# Reshaping a nanobody against a bacterial DUF6998 protein

Let us begin with the surface that the nanobody covered. The target was a bacterial DUF6998 domain-containing protein, and the patch had two characters: helices bearing mostly hydrophobic side chains and, beside them, strands bearing polar and acidic ones.

The target sequence was: MALTQMQLIQSLGEAMAWFEREINWGVPATELRHLCGRIGELYVAMITNGRMATEVNQRGYDVVSGAGERISVKTTAMAGGGGRITFNPNSLEHVDRVIVLRINTEEMQVETLLNVPVAEAITLMLPDEGGRRSIPLGRLIRKPPVRRDIKAVTEVSFQGYVIKELETGTIEVLRDGVPLTPVRPVLRELAVSLNVGLLNSNGNAFNTRQLGSQVIKSIQELSGTEVQQGSAPDPHAFDAPRQEDG

The starting nanobody was: QVQLQESGGGLVQAGGSLTLSCAVSGLTNYDDIVGWFRQAPGKEREFVAAILWVYGTKYYTDSVKGRFTISRDNAKNTVFLQMNSLKPEDTAVYYCAANRYLLWLLGKSADGVDYWGQGTQVTVSS

Structure prediction before any mutation:
Amino acid sequence: MALTQMQLIQSLGEAMAWFEREINWGVPATELRHLCGRIGELYVAMITNGRMATEVNQRGYDVVSGAGERISVKTTAMAGGGGRITFNPNSLEHVDRVIVLRINTEEMQVETLLNVPVAEAITLMLPDEGGRRSIPLGRLIRKPPVRRDIKAVTEVSFQGYVIKELETGTIEVLRDGVPLTPVRPVLRELAVSLNVGLLNSNGNAFNTRQLGSQVIKSIQELSGTEVQQGSAPDPHAFDAPRQEDG
Amino acid sequence: QVQLQESGGGLVQAGGSLTLSCAVSGLTNYDDIVGWFRQAPGKEREFVAAILWVYGTKYYTDSVKGRFTISRDNAKNTVFLQMNSLKPEDTAVYYCAANRYLLWLLGKSADGVDYWGQGTQVTVSS
Repeated sequence: MALTQMQLIQSLGEAMAWFEREINWGVPATELRHLCGRIGELYVAMITNGRMATEVNQRGYDVVSGAGERISVKTTAMAGGGGRITFNPNSLEHVDRVIVLRINTEEMQVETLLNVPVAEAITLMLPDEGGRRSIPLGRLIRKPPVRRDIKAVTEVSFQGYVIKELETGTIEVLRDGVPLTPVRPVLRELAVSLNVGLLNSNGNAFNTRQLGSQVIKSIQELSGTEVQQGSAPDPHAFDAPRQEDG
Repeated sequence: QVQLQESGGGLVQAGGSLTLSCAVSGLTNYDDIVGWFRQAPGKEREFVAAILWVYGTKYYTDSVKGRFTISRDNAKNTVFLQMNSLKPEDTAVYYCAANRYLLWLLGKSADGVDYWGQGTQVTVSS
């Protein structure tokens, strides 16, 4: 029985929440490849109004779109351009479209790196090597622009932190002029200090952009009234145990 | 920079039709999504419909399903909301909304929206 769109959305949300918890506990993404693959299949079924393939290993495709396209889905959590997406050339005969996804672990979001007909995907592949074909990730993952060329849309200061939302939607946090990475643990600490909830209205964790927006909004609301808590550095920001995973 | 500009609101009799438009700039990614929320007096903003910017897949809240259609004009970077069989309970300020990531749809919450338009009033008289 095929999943409904509502069931796909719910299953994807649960899988992403599970993936995020594992990452926050320090599990390497390479040990979560099966979960990454499942997330990718659910995501593609959702965006194409499609269904998961019932005969996974004999067909070479993972999803059938609402329009009837047989889609090979490849999902990676790698941040850089090292590595390759590998295909079995014999199974490509059964594929109409290739979609390559990246789980951006900084944002906890799914990004589409490639979505093309199989004929176009083949033009991107290296020559057959030992019965396999591959697309180097470096051909699909563009380096981010230098941060100096990206302007902040919003900038607030709170207890020695500067929090920026960039025109790309990315959240940056600085302390003493130095960008802090990863950003998400710092935002969680600030959220606690500001009494900002860490869960959205459906009980799911905010992603990094959402959490950043909530923190920025809370700080802006403080500047619209007399500051009740933020006139001095929050001593808890320096006493807290380290929050890094990894 | 993402900018959203709504138009097409107005007064219409129950059973009538109206088309809202949202001019969109600054969306360049596969995973961008554009949609509509509405806010009736005294209520919170609620999700109405959304369309994937590139892929065109559409989503609707149950109360408008079958009556409203969301679409995109590829040439003009404009998203439309065709509203048919309008009811007095559809009266609201309608906001165009955009998000840089599809997964925002998991919550369908106004809290998770990255960008808002200014809103356009739709009034349905009985």

Numbering runs sequentially along each chain, with no antibody scheme applied. Every structure and binding outcome here was computed, and none was measured. Each candidate was built on the best design so far, which I will call the template, and was compared with it.

## Asp31→Ala

We start in CDR1 with Asp31→Ala, where the predicted verdict was strongly destabilizing for binding. The aspartate had hydrogen-bonded to the target's Tyr43 and Thr112, including the threonine's backbone, and rested against its Glu111. An alanine side chain cannot make those bonds, which probably explains why no reliable pose emerged.

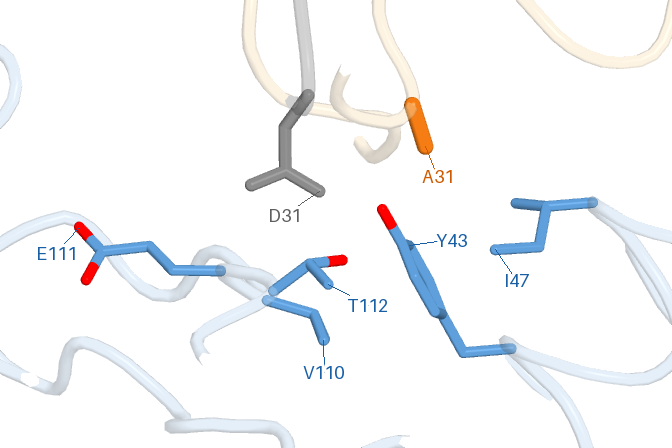
Asp31→Ala near target Tyr43, Glu111 and Thr112, with the old side chain gray, the new one orange and the target's residues blue. Here and below, any dashes link polar atoms that lie close in one sampled model; some don't hold up in repeat predictions, and the text doesn't count them.

## Leu106→Phe

Carrying Leu106→Phe in CDR3, the binder was expected to attach less firmly. Leucine had lain against target Ile9 and Gly13, whereas the ring met target Ile9, Leu12 and Met46. The pose shifted, perhaps to accommodate the bulk, and a new salt bridge from binder Asp114 to target Arg209 did not rescue it.

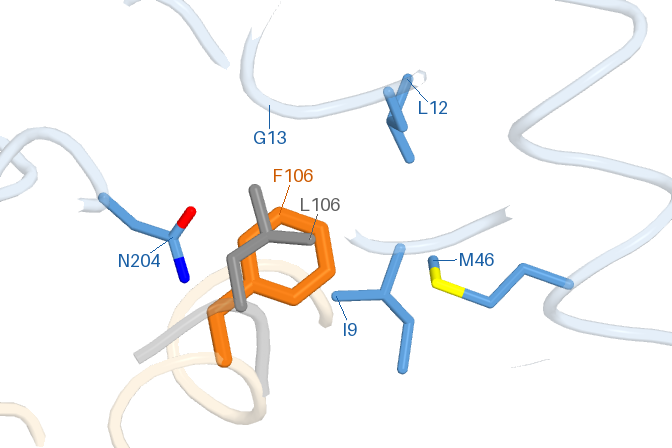
Leu106→Phe beside target Ile9, Leu12, Gly13 and Met46.

## Tyr101→Glu

On this prediction, Tyr101→Glu would make binding much weaker. This CDR3 tyrosine had leaned on target Gln109 and Glu111 and hydrogen-bonded to the latter. The candidate could not be placed with confidence, plausibly because it lost the ring and brought a negative charge toward an acidic residue.

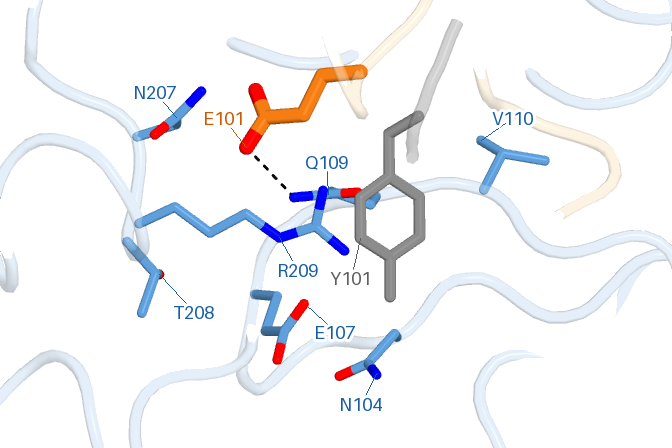
Tyr101→Glu with target Glu107, Gln109 and Arg209.

## Tyr101→Arg/Gly107→Leu

For Tyr101→Arg/Gly107→Leu, the computed verdict was severely destabilizing, with no dependable pose. Arginine might seem suited to the target's Glu111, but it removed the aromatic ring, while leucine added bulk where a flexible CDR3 glycine had grazed target Asn202. Either replacement could have been responsible.

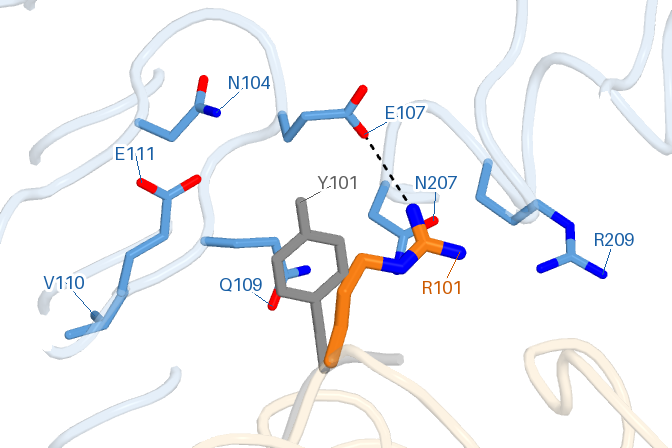
Tyr101→Arg near target Glu107, Gln109 and Glu111.

## Tyr55→Phe

With Tyr55→Phe in CDR2, the binder was predicted to attach about as firmly as before. Phenylalanine kept the contact with target Ile47 and also reached target Asn115, so the hydroxyl seemed dispensable here. The template stayed as it was.

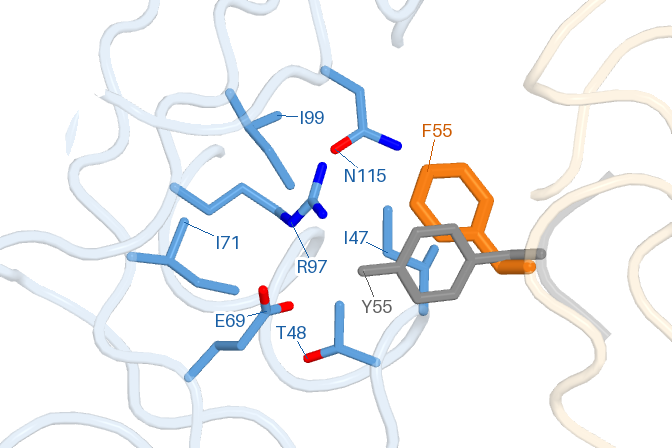
Tyr55→Phe beside target Ile47, Thr48 and Asn115.

## Leu106→Phe/Lys108→Ser

As modelled, Leu106→Phe/Lys108→Ser would leave binding much the same, and the pair was not kept. The ring sat against target Ile9 and Leu12. Lysine had skimmed target Met6, serine skimmed target Ser201 and Asn202, and binder Tyr59 gained contact with target Gln5. Since the phenylalanine alone had done harm, serine apparently offset its cost, though such faint contacts do not show how.

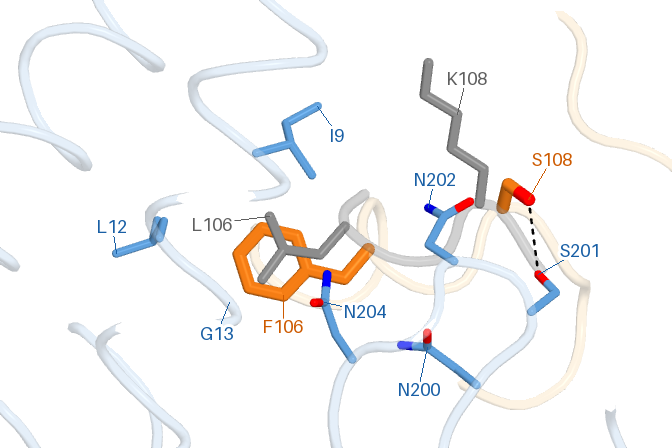
Leu106→Phe/Lys108→Ser with target Ile9, Leu12, Ser201 and Asn202.

## Leu102→Phe/Leu106→Phe

The predicted verdict on Leu102→Phe/Leu106→Phe was destabilizing. Binder Leu102 had nestled against target Tyr43, Met46 and Ile47, and its replacement lost Ile47. Binder Phe106 left target Ile9 and Gly13 and merely brushed target Asn202. The paired rings may have fitted poorly against these helices, although binder Asp114 again bridged to target Arg209.

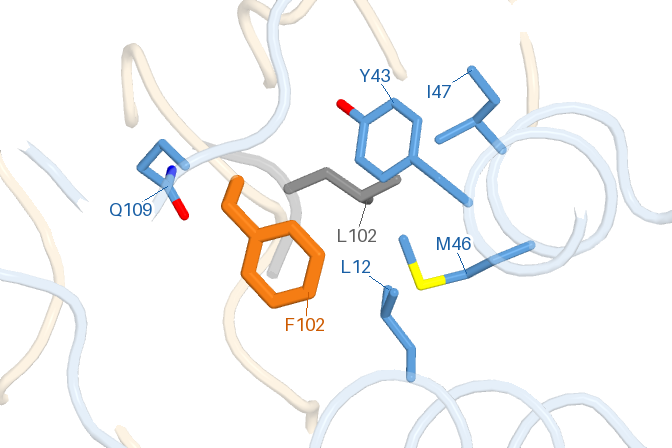
Leu102→Phe near target Tyr43, Met46 and Ile47.

## Trp104→Leu/Tyr115→Gln

Carrying Trp104→Leu/Tyr115→Gln, the binder was expected to hold far less firmly, and no trustworthy pose was found. The tryptophan had made no consistent target contact, and the tyrosine had only grazed target Thr168 and Gly169. The contacts do not explain this result; one or both aromatics may have supported the shape of CDR3.

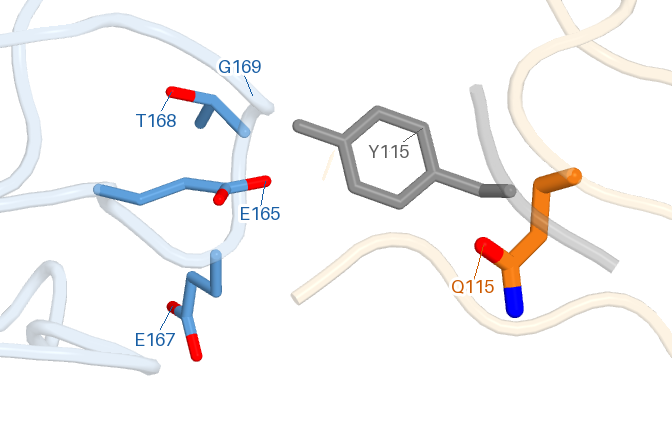
Tyr115→Gln near target Thr168 and Gly169.

## Leu105→Asp

By this prediction, Leu105→Asp would weaken binding greatly. This CDR3 leucine had made only glancing contact with target Ile9, so lost packing hardly accounts for the absence of a reliable pose. Perhaps a charge near a hydrophobic surface was costly, or the loop itself was disturbed.

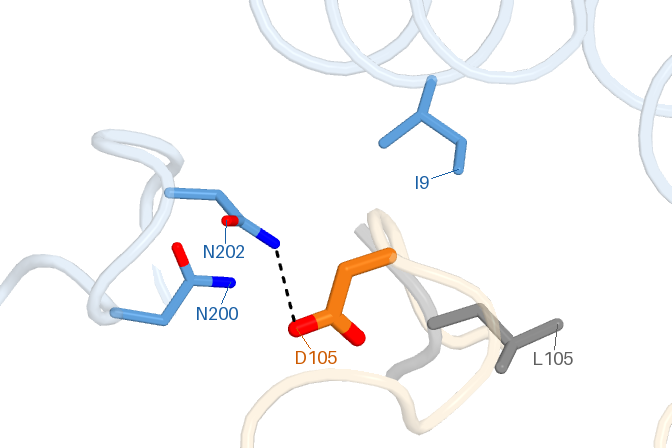
Leu105→Asp with target Ile9, Asn200 and Asn202.

## Leu102→Pro

For Leu102→Pro, the computed verdict was strongly stabilizing, and this candidate became the template. Proline kept target Tyr43 and Ile47 but gave up target Met46. Elsewhere, binder Tyr55 reached target Thr112, binder Asp111 hydrogen-bonded to target Ser201, and binder Asp114 paired with target Arg209.

Notice that this salt bridge had also appeared in losing candidates, so it is not a sufficient explanation. Proline restricts the backbone, and it may have held CDR3 in a shape that suited the surface.

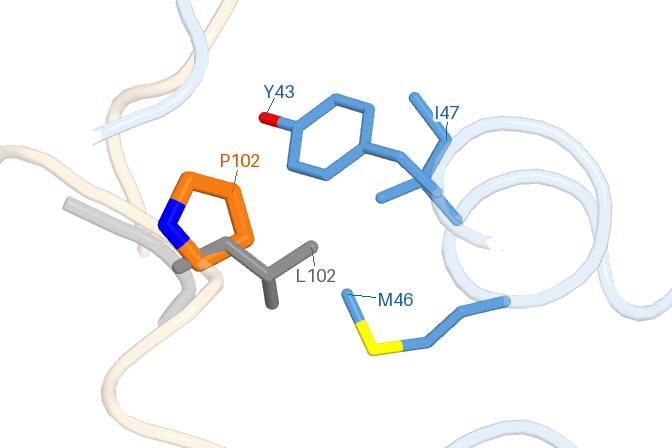
Leu102→Pro beside target Tyr43, Met46 and Ile47.

## Tyr55→Leu/Gly112→Ser

With Tyr55→Leu/Gly112→Ser, the binder was predicted to attach more firmly, and both replacements joined the template. Leucine retained target Ile47 while surrendering the tyrosine's contacts with target Thr112 and Asn115, including a hydrogen bond to the threonine. In CDR3, serine preserved glycine's backbone bond to target Gln210 and added a hydrogen bond to target Asn200.

The pose shifted, giving CDR2 new contacts with target Gln5, Thr48 and Asn49. Binder Pro102 lost target Ile47, and binder Leu103 lost target Met16 and Gln109. We cannot credit either replacement alone.

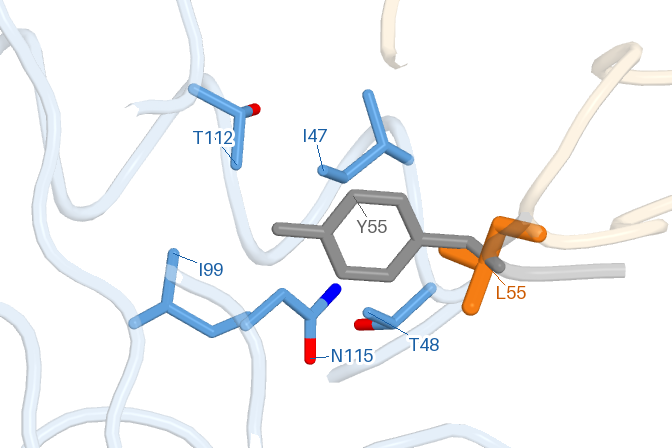
Tyr55→Leu near target Ile47, Thr112 and Asn115.

## Asp31→Asn/Leu55→Ile

On this prediction, Asp31→Asn/Leu55→Ile would make binding far weaker, with no convincing pose. Asparagine exchanges a charged oxygen for a hydrogen-bond donor, which could have upset the bonds to target Tyr43 and Thr112. That reading agrees with the alanine result, but isoleucine's different branching beside target Ile47 may also have mattered.

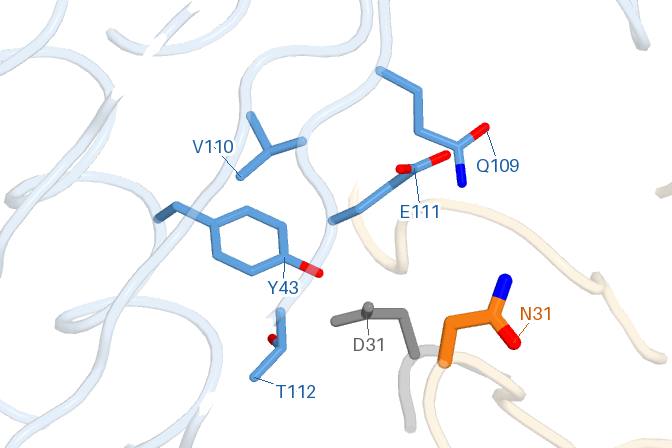
Asp31→Asn, laid onto the earlier design's pose, near target Tyr43, Glu111 and Thr112.

## Thr57→Tyr/Asp111→His

The modelled verdict on Thr57→Tyr/Asp111→His was heavily destabilizing. In CDR2, tyrosine still touched target Ile47 and Thr48, but lacked threonine's hydrogen bond to the Ile47 backbone and its contact with target Asn49. In CDR3, histidine kept none of aspartate's contacts with target Asn200, Ser201 and Phe206. As the pose moved, binder Tyr59 also lost its bond to the backbone of target Met46. Either larger side chain may have displaced these close polar contacts.

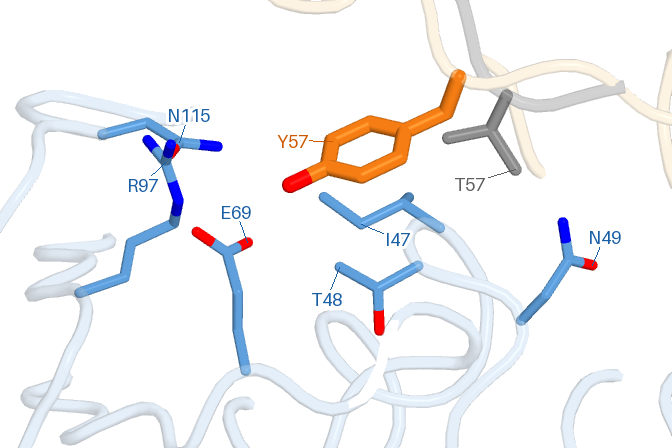
Thr57→Tyr beside target Ile47, Thr48 and Asn49.

## Val54→Ser/Trp104→Arg

Carrying Val54→Ser/Trp104→Arg, the binder was expected to attach more firmly, and it became the template. The tryptophan had by now settled against target Ile9 and Gln210. Arginine instead formed a salt bridge with target Glu107, hydrogen-bonded to that residue's backbone, and lay along target Gln109 and Asn207. In the shifted pose, binder Arg100 also paired with target Glu111, although backbone bonds to target Asn49 and Asn202 were lost.

Binder position 54 made no lasting contact before or after. Charge complementarity is therefore an appealing explanation, but arginine was never tried alone.

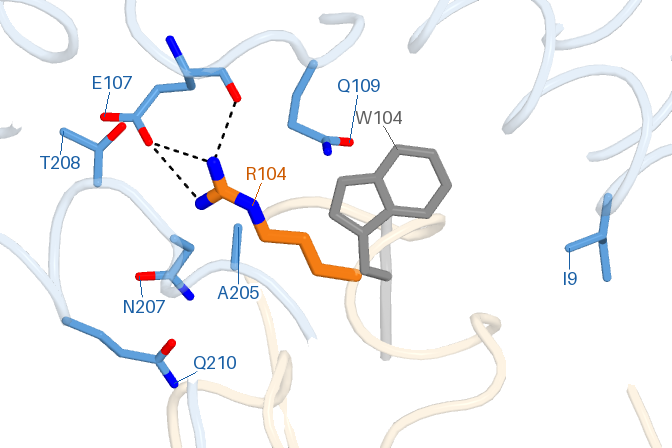
Trp104→Arg with target Ile9, Glu107, Gln109 and Asn207.

## Leu52→Pro/Asp111→Asn

As computed, Leu52→Pro/Asp111→Asn would make binding much weaker. Leucine had rested on target Ile47, while aspartate had touched target Asn200 and bonded through its own backbone to target Gln210. Neither new residue kept a steady contact. Proline may have distorted CDR2, though we cannot separate that from the loss of charge in CDR3.

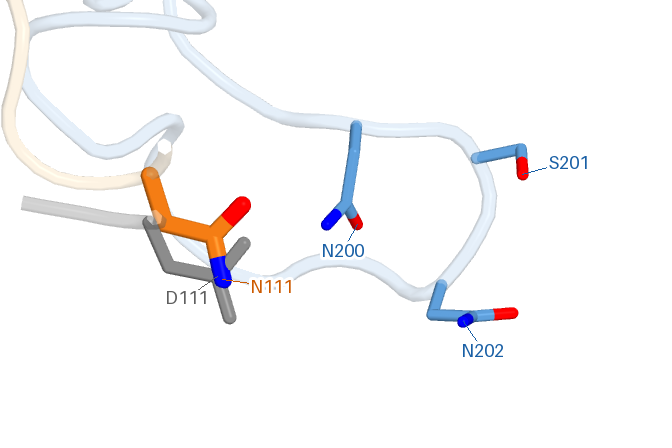
Asp111→Asn near target Asn200, Ser201 and Asn202.

## Pro102→Phe/Arg104→Trp

For Pro102→Phe/Arg104→Trp, the predicted verdict was sharply destabilizing. Phenylalanine covered target Tyr43, Met46 and Ile47, where proline had touched only Tyr43, and tryptophan turned toward target Leu12, Met16, Met46 and Asn204. But the pose shifted, and the salt bridges to target Glu107 and Glu111 disappeared. Broader hydrophobic contact apparently could not repay the loss of those pairs, of proline's constraint, or of both.

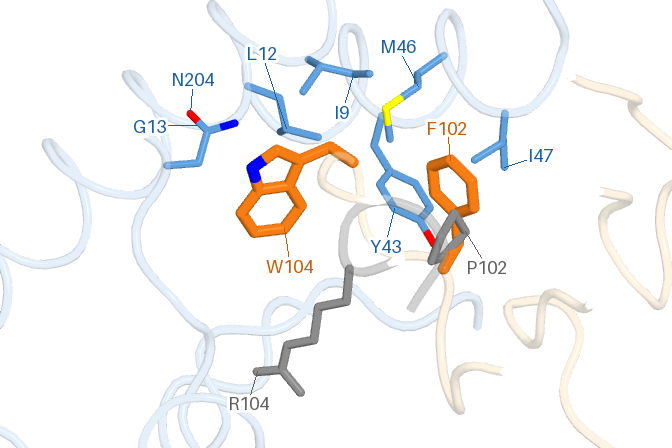
Pro102→Phe/Arg104→Trp, with the old binder laid onto the new pose, near target Leu12, Tyr43, Met46 and Ile47.

## Tyr30→Ile/Tyr101→Leu

With Tyr30→Ile/Tyr101→Leu, the binder was predicted to attach far less firmly. In CDR1, Tyr30 had leaned on target Thr112 and hydrogen-bonded to target Asn115, and isoleucine scarcely reached either. Leucine kept target Gln109 but lost target Glu107 and Glu111, hydrogen bond included. The pose shifted, and binder Asp31 lost packing too. These aliphatic side chains probably lacked the reach and the hydroxyl that suited this polar surface, though their separate costs remained unknown.

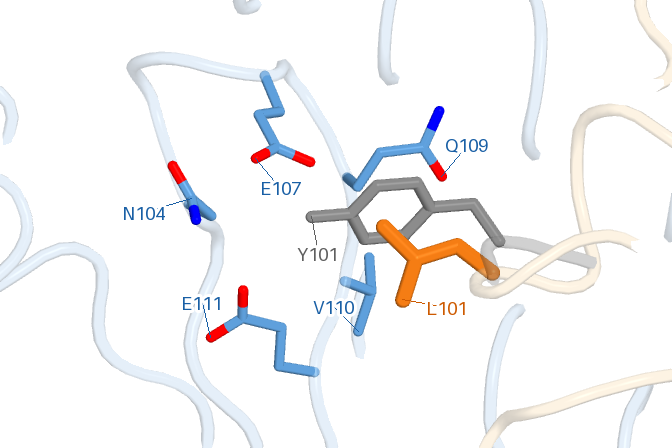
Tyr101→Leu beside target Glu107, Gln109 and Glu111.

## Val54→Ser/Tyr55→Leu/Leu102→Pro/Trp104→Arg/Gly112→Ser

The best design overall carried these five replacements. It was predicted to bind far better than the starting nanobody, and its interface was modelled with confidence.

Its sequence was: QVQLQESGGGLVQAGGSLTLSCAVSGLTNYDDIVGWFRQAPGKEREFVAAILWSLGTKYYTDSVKGRFTISRDNAKNTVFLQMNSLKPEDTAVYYCAANRYPLRLLGKSADSVDYWGQGTQVTVSS

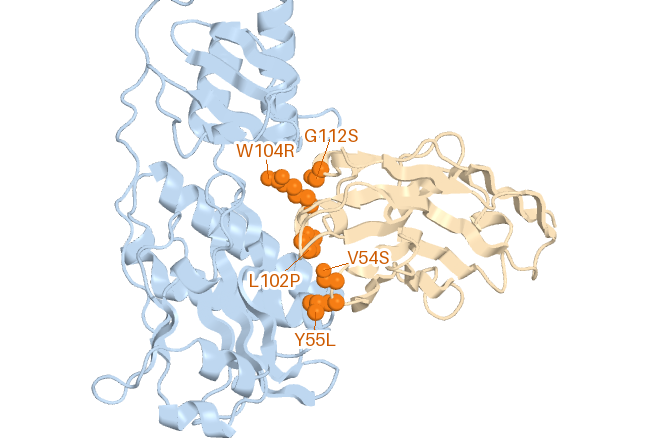
The whole final complex, with the target pale blue, the binder pale orange and the side chains that differ from the start as orange spheres.

So what did this target want from a binder? Along its polar strands and the adjoining loop, the predictions favored hydrogen bonds and complementary charge. Binder Asp31 tied together target Tyr43 and Thr112, binder Tyr30 and Tyr101 supplied both packing and hydrogen bonds, and binder Arg100 and Arg104 faced target Glu111 and Glu107, respectively.

Over the helices, they favored hydrophobic side chains of moderate size: binder leucines 52 and 55 on target Ile47, and binder leucines 103 and 106 on target Leu12 and Ile9. Proline at binder position 102, against target Tyr43, was the only gain traced to a single replacement. Binder Thr57 and Tyr59 bonded to the target's backbone nearby, while the small polar residues Ser109 and Asp111 of CDR3 met the target's loop from Asn200 to Asn204.

The predictions argued against removing the binder's carboxylate at 31, placing an acid at 101 or 105, or introducing phenylalanine alone at 106. With less certainty, because the replacements came in pairs, they also disfavored phenylalanine at 102, proline at 52, tyrosine at 57, aliphatic residues at 30 and 101, and the loss of aspartate at 111. Overall, they favored a binder with compact hydrophobic contacts on the helices and well-matched polar partners beside them.